Tuning a minibinder against the flagellar protein FlgN

The target was the bacterial flagellar protein FlgN: MSQALEKRLLEILEEELHIYQEIQAIKLMENQALLNFSVRGLEHSNSSMENWVQKATILEEERRDVAWQIAQGAQLECDGEPSLRQIAPVLARENRGHAELLAKKISSVCVDIGKLQFSNTNLIERSLNYVRELIEHLLHRLQLQAVAYNPSGALVSGKEVSPGLLDRRI

The starting design was an 83-residue minibinder: DEEEIEELEEELEEFKEEGEEKGEEIGEEIEKLEEKLEEIAEEFGGDEPVEKKAKKPKFLKFIRRIHYRFKRLNKLIFLKKLL

Predicted structure:
């Protein structure tokens, strides 16, 4: 019973490490797509990300359930969400070391994902500022066309927007 | 090491908080840009096909999807629940 639960816990942790490594790789692709304004790259990374985030969510719930069962079997007092730190002392010695190693690797990958997420947020902000400028230039160009057609004497000098840019970028 | 984990947790918490605030600002900016484009289309694109008007810019669509996932991913990588 306890041996089977500890084996399952290690399997979940290894699977979680793999999933978070895949999420990290997709966040890197997202970073590159944002740097290059690649709509196709953003489409690919978005499509891939949803599947992995769902898998991580499912495994998180299973890990909590297995950790709870281990805690109950060892009669640990916990509030139904035992951490790995709380159950580590009751694991077999060889499983404890393996779980601690996996937890360290997962933590490192999660921090890297957090850094990438913040960096990508900054890139998104920059990209949206660029899109806003393009929209403002388009509006100015359209207003000049309206003034030129209506010869009421109002002239506004402005910068012309490239004809093909809006179709490709927005 | 427990000290190393605590340091990582603090660092991630800072990125999470800053990222969530920026993510909300990004969502608002996307809405403003989409409203502006709709206004331009109504004022200057009266003869545009309805199909083209209904088509949202792909770039903003995918950015909105990234923004939606931001909070969900933050919850998953929050180290206090993992460890």
């Amino acid at each position: 019973m306890s041996q089977a639960l500890e084996k399952r816990l290690l399997e979940i942790l290894e699977e979680e490490l793999h999933i978070y490594q895949e999420i990290q790789a997709i966040k890197l692709m997202e970073n590159q797509a944002l740097l290059n304004f690649s709509v196709r790259g953003l489409e690919h990374s978005n499509s891939s990300m949803e599947n992995w985030v769902q898998k991580a969510t499912i495994l998180e719930e299973e890990r909590r359930d297995v950790a709870w069962q281990i805690a109950q079997g060892a009669q640990l007092e916990c509030d139904g969400e035992p951490s790995l730190r709380q159950i580590a002392p009751v694991l077999a010695r060889e499983n404890r070391g393996h779980a601690e190693l996996l937890a360290k690797k997962i933590s490192s990958v999660c921090v890297d994902i957090g850094k990438l997420q913040f960096s990508n947020t900054n890139l998104i902000e920059r990209s949206l500022n660029y899109v806003r400028e393009l929209i403002e230039h388009l509006l100015h160009r359209l207003q000049l066309q309206a003034v030129a057609y209506n010869p009421s004497g109002a002239l506004v000098s402005g910068k012309e927007v490239s004809p093909g840019l809006l179709d490709r970028r927005i | 090491d427990e000290e190393e984990i605590e340091e990582l947790e603090e660092e991630l918490e800072e990125f999470k908080e800053e990222g969530e605030e920026k993510g909300e600002e990004i969502g608002e900016e996307i809405e403003k840009l989409e409203e502006k484009l709709e206004e331009i289309a109504e004022e200057f694109g009266g003869d545009e096909p309805v199909e083209k008007k209904a088509k949202k810019p792909k770039f903003l669509k995918f950015i909105r999807r990234i923004h939606y996932r931001f909070k969900r991913l933050n919850k998953l990588i929050f180290l206090k629940k993992l460890l």

The site was largely helical. The binder's first helix followed a hydrophobic strip through target V111, F118, L128, I135 and L139, with salt bridges alongside. Its second helix met target L42, N46, Q117 and I124, and its tail reached target R85. All structures and binding outcomes here were computed, and none was measured in an experiment.

The first variant was I63L+F78L. Binder I63 had rested against target I124, while F78 had no consistent partner. The predicted verdict was destabilizing for binding, so the starting design remained the running best. L63 kept target I124 and added L128, and L78 stayed free, so these contacts did not explain the loss.

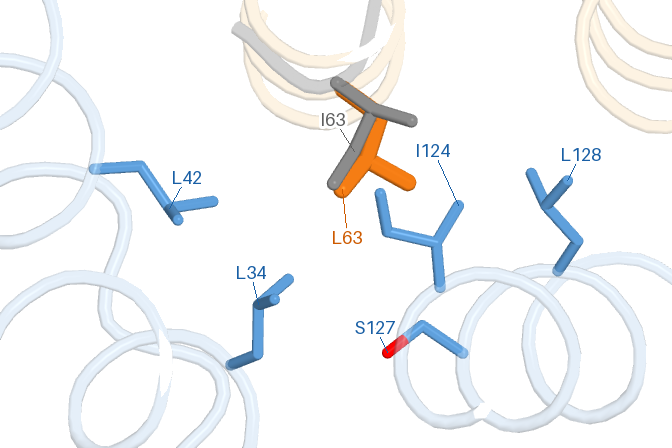
Binder I63L is shown near target I124 and L128, with the old side chain gray, the new one orange and target residues blue. These views use one predicted model apiece and draw its polar contacts as dashes; only those that persist from model to model count as bonds in the text.

L33W+I66N+N74Q+L83T changed residues that had touched, respectively, the target's L128 to I135 stretch, E30 and I124, Q117, and R85 and A103. It left the binder far weaker in prediction. No reliable binding arrangement emerged, so no single replacement could be blamed.

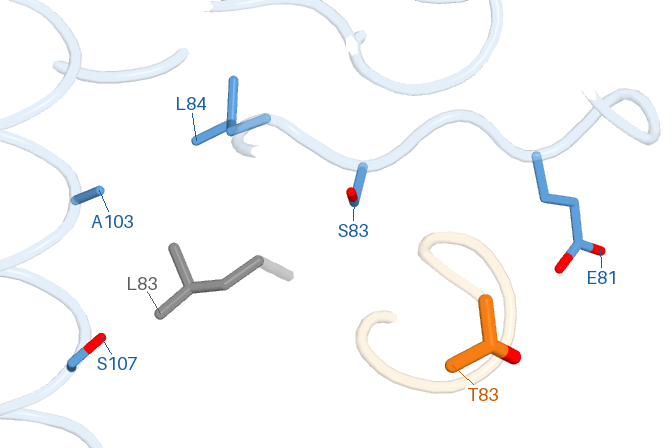
Binder L83T, laid onto the earlier design's pose, is shown near target L84 and A103.

In I30Y+I63F+I66N+L82D, the original isoleucines had together covered target L128, I124 and E30, while L82 had grazed target R63 and L84. With these replacements, the binder was predicted to bind far more loosely. It could not be placed with confidence, perhaps because larger rings and a polar asparagine disturbed the packing around target I124 and L128.

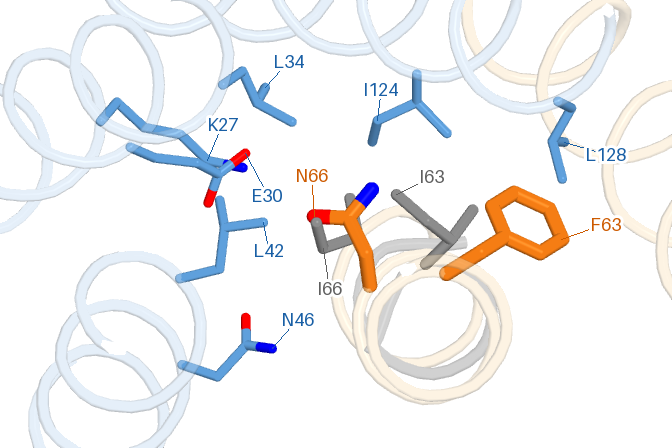
Binder I66N and I63F are shown near target E30, I124 and L128.

F44V+I66N replaced a ring lying against target L139, L142 and Q143, and the isoleucine beside target E30 and I124. The modelled interface bound far worse, and its geometry was uncertain. I66N had now appeared in three large losses, suggesting that this position needed a hydrophobic side chain, although it was never changed alone.

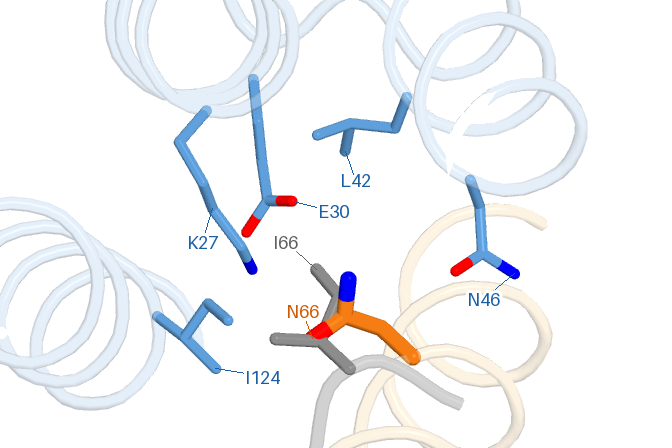
Binder I66N is shown near target E30, L42 and I124.

E18T+L60R altered a glutamate resting on target F118 and a leucine just reaching target L128. In prediction, this variant looked like a much worse binder than the running best. No dependable complex formed; placing a charge near the hydrophobic strip may have been costly.

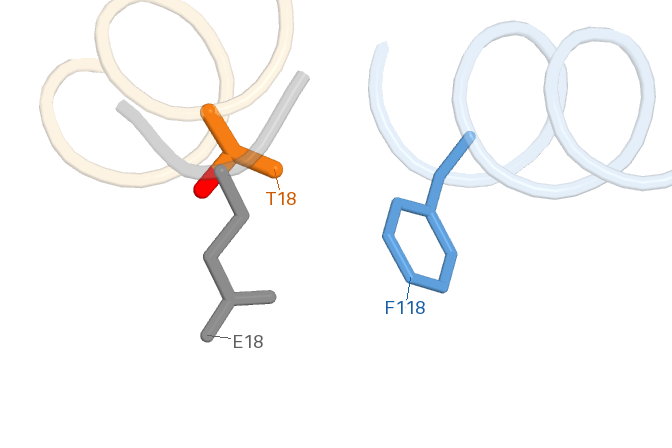
Binder E18T is shown beside target F118.

Before I30V+L73M, binder I30 had touched target L128, and L73 had met target I23, I113 and Q117. The computed effect on binding was destabilizing. V30 kept its partner, while M73 traded target I113 for M49. The smaller valine or more flexible methionine may have fitted less snugly.

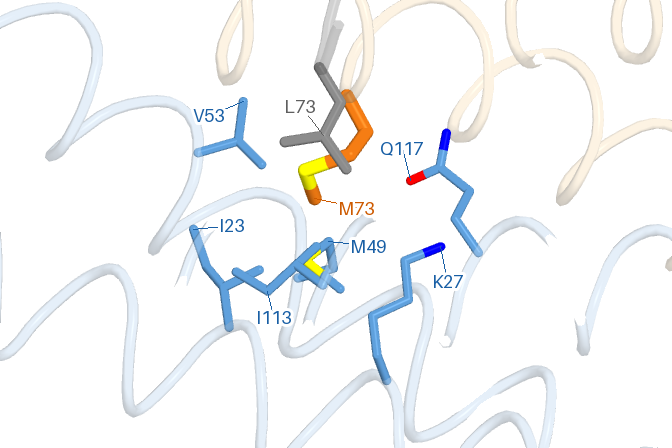
Binder L73M is shown among target I23, M49, I113 and Q117.

F44W+R72Y enlarged the ring against target L139, L142 and Q143 and replaced an arginine that had paired with target E50 and touched V53. It made for a far weaker predicted binder. With no trustworthy pose, crowding by tryptophan was only one possible cause.

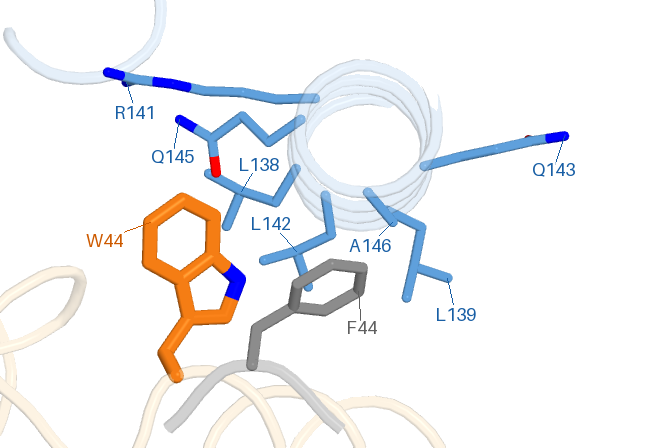
Binder F44W is shown near target L139, L142 and Q143.

Next came E4D+K22E+R65I+R72Q. Binder E4 and R65 had brushed target K104 and N46, while K22 and R72 had formed salt bridges with target E125 and E50. Once changed, the binder was expected to bind more loosely. D4 gained a salt bridge to target K104 and I65 leaned on target N46, but Q72 lost its partners and E22 sat near the negative target E125. That repulsion plausibly contributed.

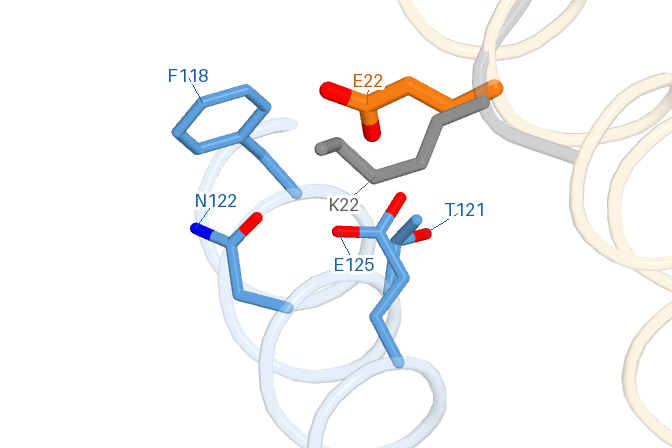
Binder K22E is shown near target T121, N122 and E125.

In F15Y+E29P, the phenylalanine had lain against target K115 and F118, and the glutamate had touched target L128 and paired with R132. The interface was predicted to bind far worse, with no convincing arrangement. Proline lacks the backbone hydrogen a helix needs, so it may have distorted the binder's first helix.

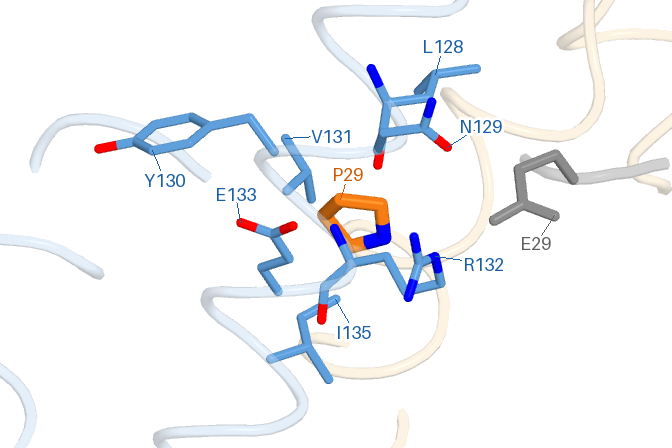
Binder E29P, laid onto the earlier design's pose, is shown near target L128 and R132.

K56Q+L73I was also made on the starting design, where K56 had no regular partner and L73 touched target I23, I113 and Q117. This variant looked like a better predicted binder and became the running best. Q56 reached target V131 and L134, while I73 met target M49, V53 and Q117. Methionine had also reached target M49, so isoleucine's branched fit near V53, or the new glutamine contacts, seemed likelier explanations.

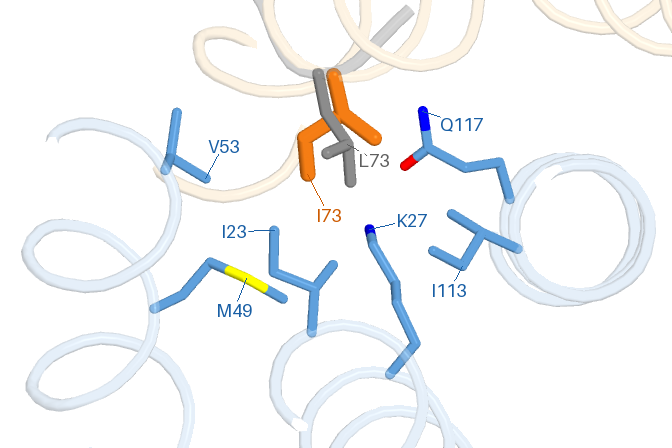
Binder L73I is shown among target I23, M49, V53 and Q117.

F44Y+F70Q changed two phenylalanines, one against target L139, L142 and Q143, the other against target Q117 and T121. The predicted verdict was stabilizing for binding, and both replacements were carried forward. Y44 kept the two target leucines, while Q70 kept target Q117 and added hydrogen bonds to K27 and T121. Glutamine probably suited this polar patch, though its effect was not separated from tyrosine's.

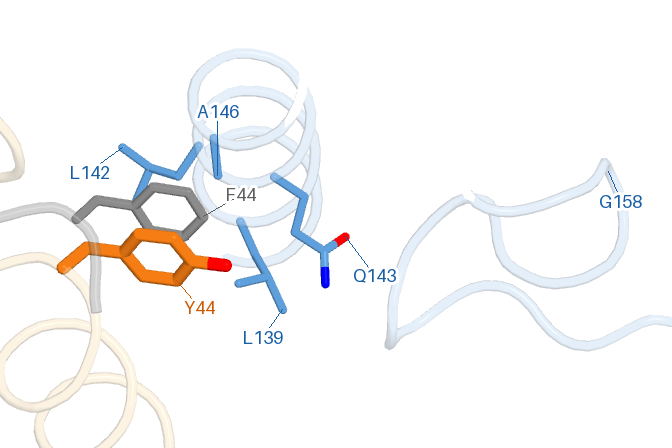
Binder F44Y is shown near target L139, L142 and Q143.

In I26V+L60Y+K81P+L83V, binder I26 had touched target T121 and I124, and L60 had skimmed target L128. K81 had made a backbone hydrogen bond to target R63, and L83 had touched target A103. The replacements left a weaker predicted binder and were dropped. Y60 settled against target L128 and V131, but V26 lost target I124, and P81 and V83 made little contact. A looser tail may have outweighed the gain.

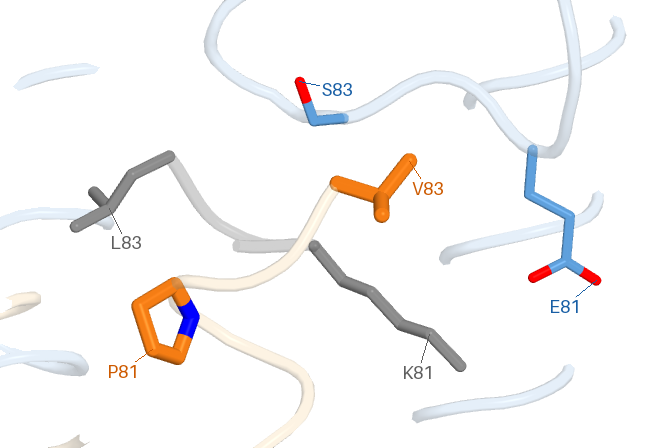
Binder K81P and L83V are shown near target E81 and S83, with the old binder laid onto the new pose.

F59Y+F62A+R69L+K81W followed. Both phenylalanines had touched target V39 and L42, among others, and R69 had bonded to target N46 and E50. Binder K81 had sat near the like-charged target R64. With this set in place, the binder was predicted to bind more tightly, and it became the running best.

Y59 added a hydrogen bond to target S127, A62 retained target L42, and L69 lay against target N46, M49 and E50. W81 nestled among target L13, R63, S83 and L84, hydrogen bonding to the backbones of P82 and L84. Anchoring the tail while removing a repulsion was a plausible benefit, but the four replacements shared the credit.

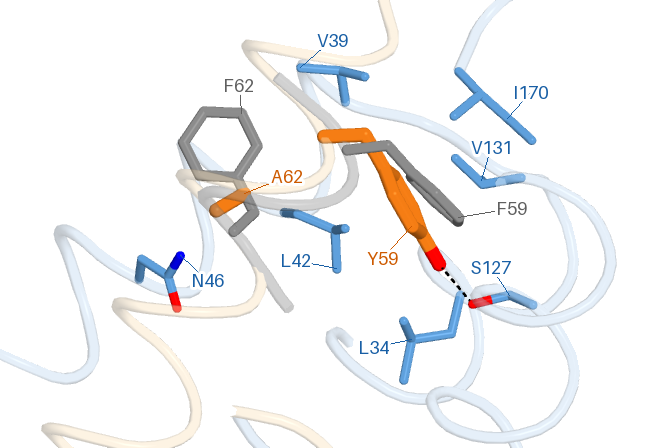
Binder F59Y and F62A are shown near target V39, L42, N46 and S127.

K36L+I63L replaced residues resting on target I135 and I124, respectively. The modelled interface bound worse than that of the running best. Both leucines kept those partners, adding target I170 and L128, while binder Y59 lost target I170. I63L had now accompanied two losses, hinting that isoleucine's shape mattered more than extra reach.

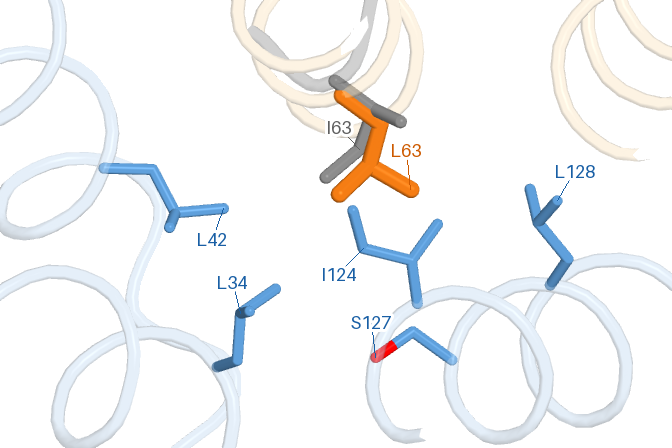
Binder I63L is shown near target I124, S127 and L128.

Before E4L+N74R, binder E4 had formed a salt bridge with target K104 in the running best, and N74 had hydrogen bonded to target Q117. The variant looked like a worse binder in prediction. Both new side chains only grazed those partners, so the lost polar bonds were the likely cost.

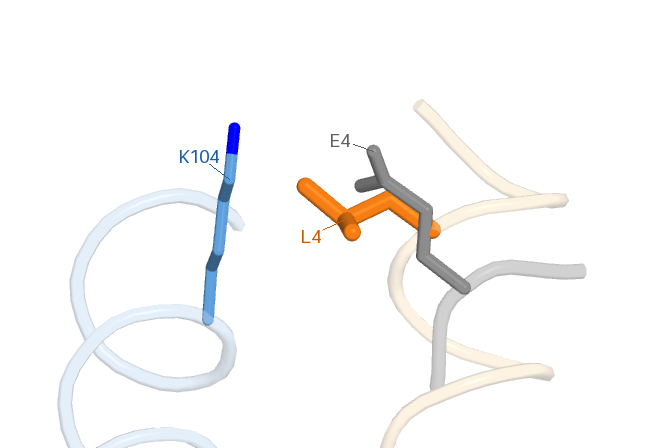
Binder E4L is shown beside target K104.

E18D+L33F+L37A+K58L changed residues touching, respectively, target F118, R132 and I135, I135 again, and V39. The computed verdict was strongly destabilizing for binding. D18 and F33 kept their partners, but A37 lost contact and L58 scarcely reached target V39. Binder Y44 also lost target L139, suggesting looser packing along the hydrophobic strip.

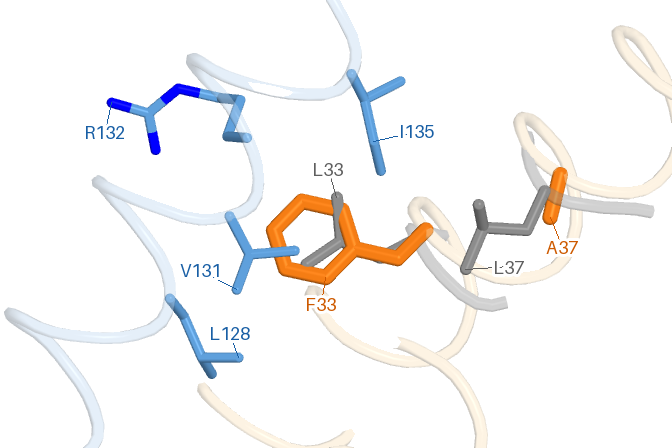
Binder L33F and L37A are shown near target R132 and I135.

The best design overall carried K56Q+L73I, F44Y+F70Q and F59Y+F62A+R69L+K81W. It had a confidently modelled interface and was predicted to bind far better than the start: DEEEIEELEEELEEFKEEGEEKGEEIGEEIEKLEEKLEEIAEEYGGDEPVEKKAKQPKYLKAIRRIHYLQKRINKLIFLKWLL

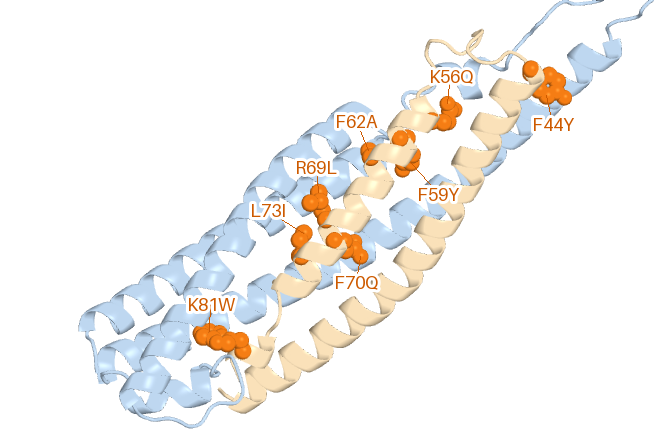
The final complex is shown with the target pale blue, the binder pale orange and side chains that differ from the start as orange spheres.

Taken together, the predictions favored a hydrophobic face on the binder's first helix, with L8, L12, F15, I26, I30, L33, L37, I40 and Y44 following the target's strip. Alongside it, binder E4, E11, K22 and E29 complemented target K104, K115, E125 and R132. On the second helix, they favored aliphatic side chains at 63, 66, 69 and 73, allowed alanine at 62, and placed hydrogen-bonding groups at 59, 70 and 74 for target S127, T121 and Q117. In the tail, they favored a large aromatic at 81 beside target L84.

Because replacements always came in groups, the warnings remained inferences. The predictions argued against proline in the binder's first helix, a negative charge at 22, a shortened side chain at 37, leucine at 63 and asparagine at 66.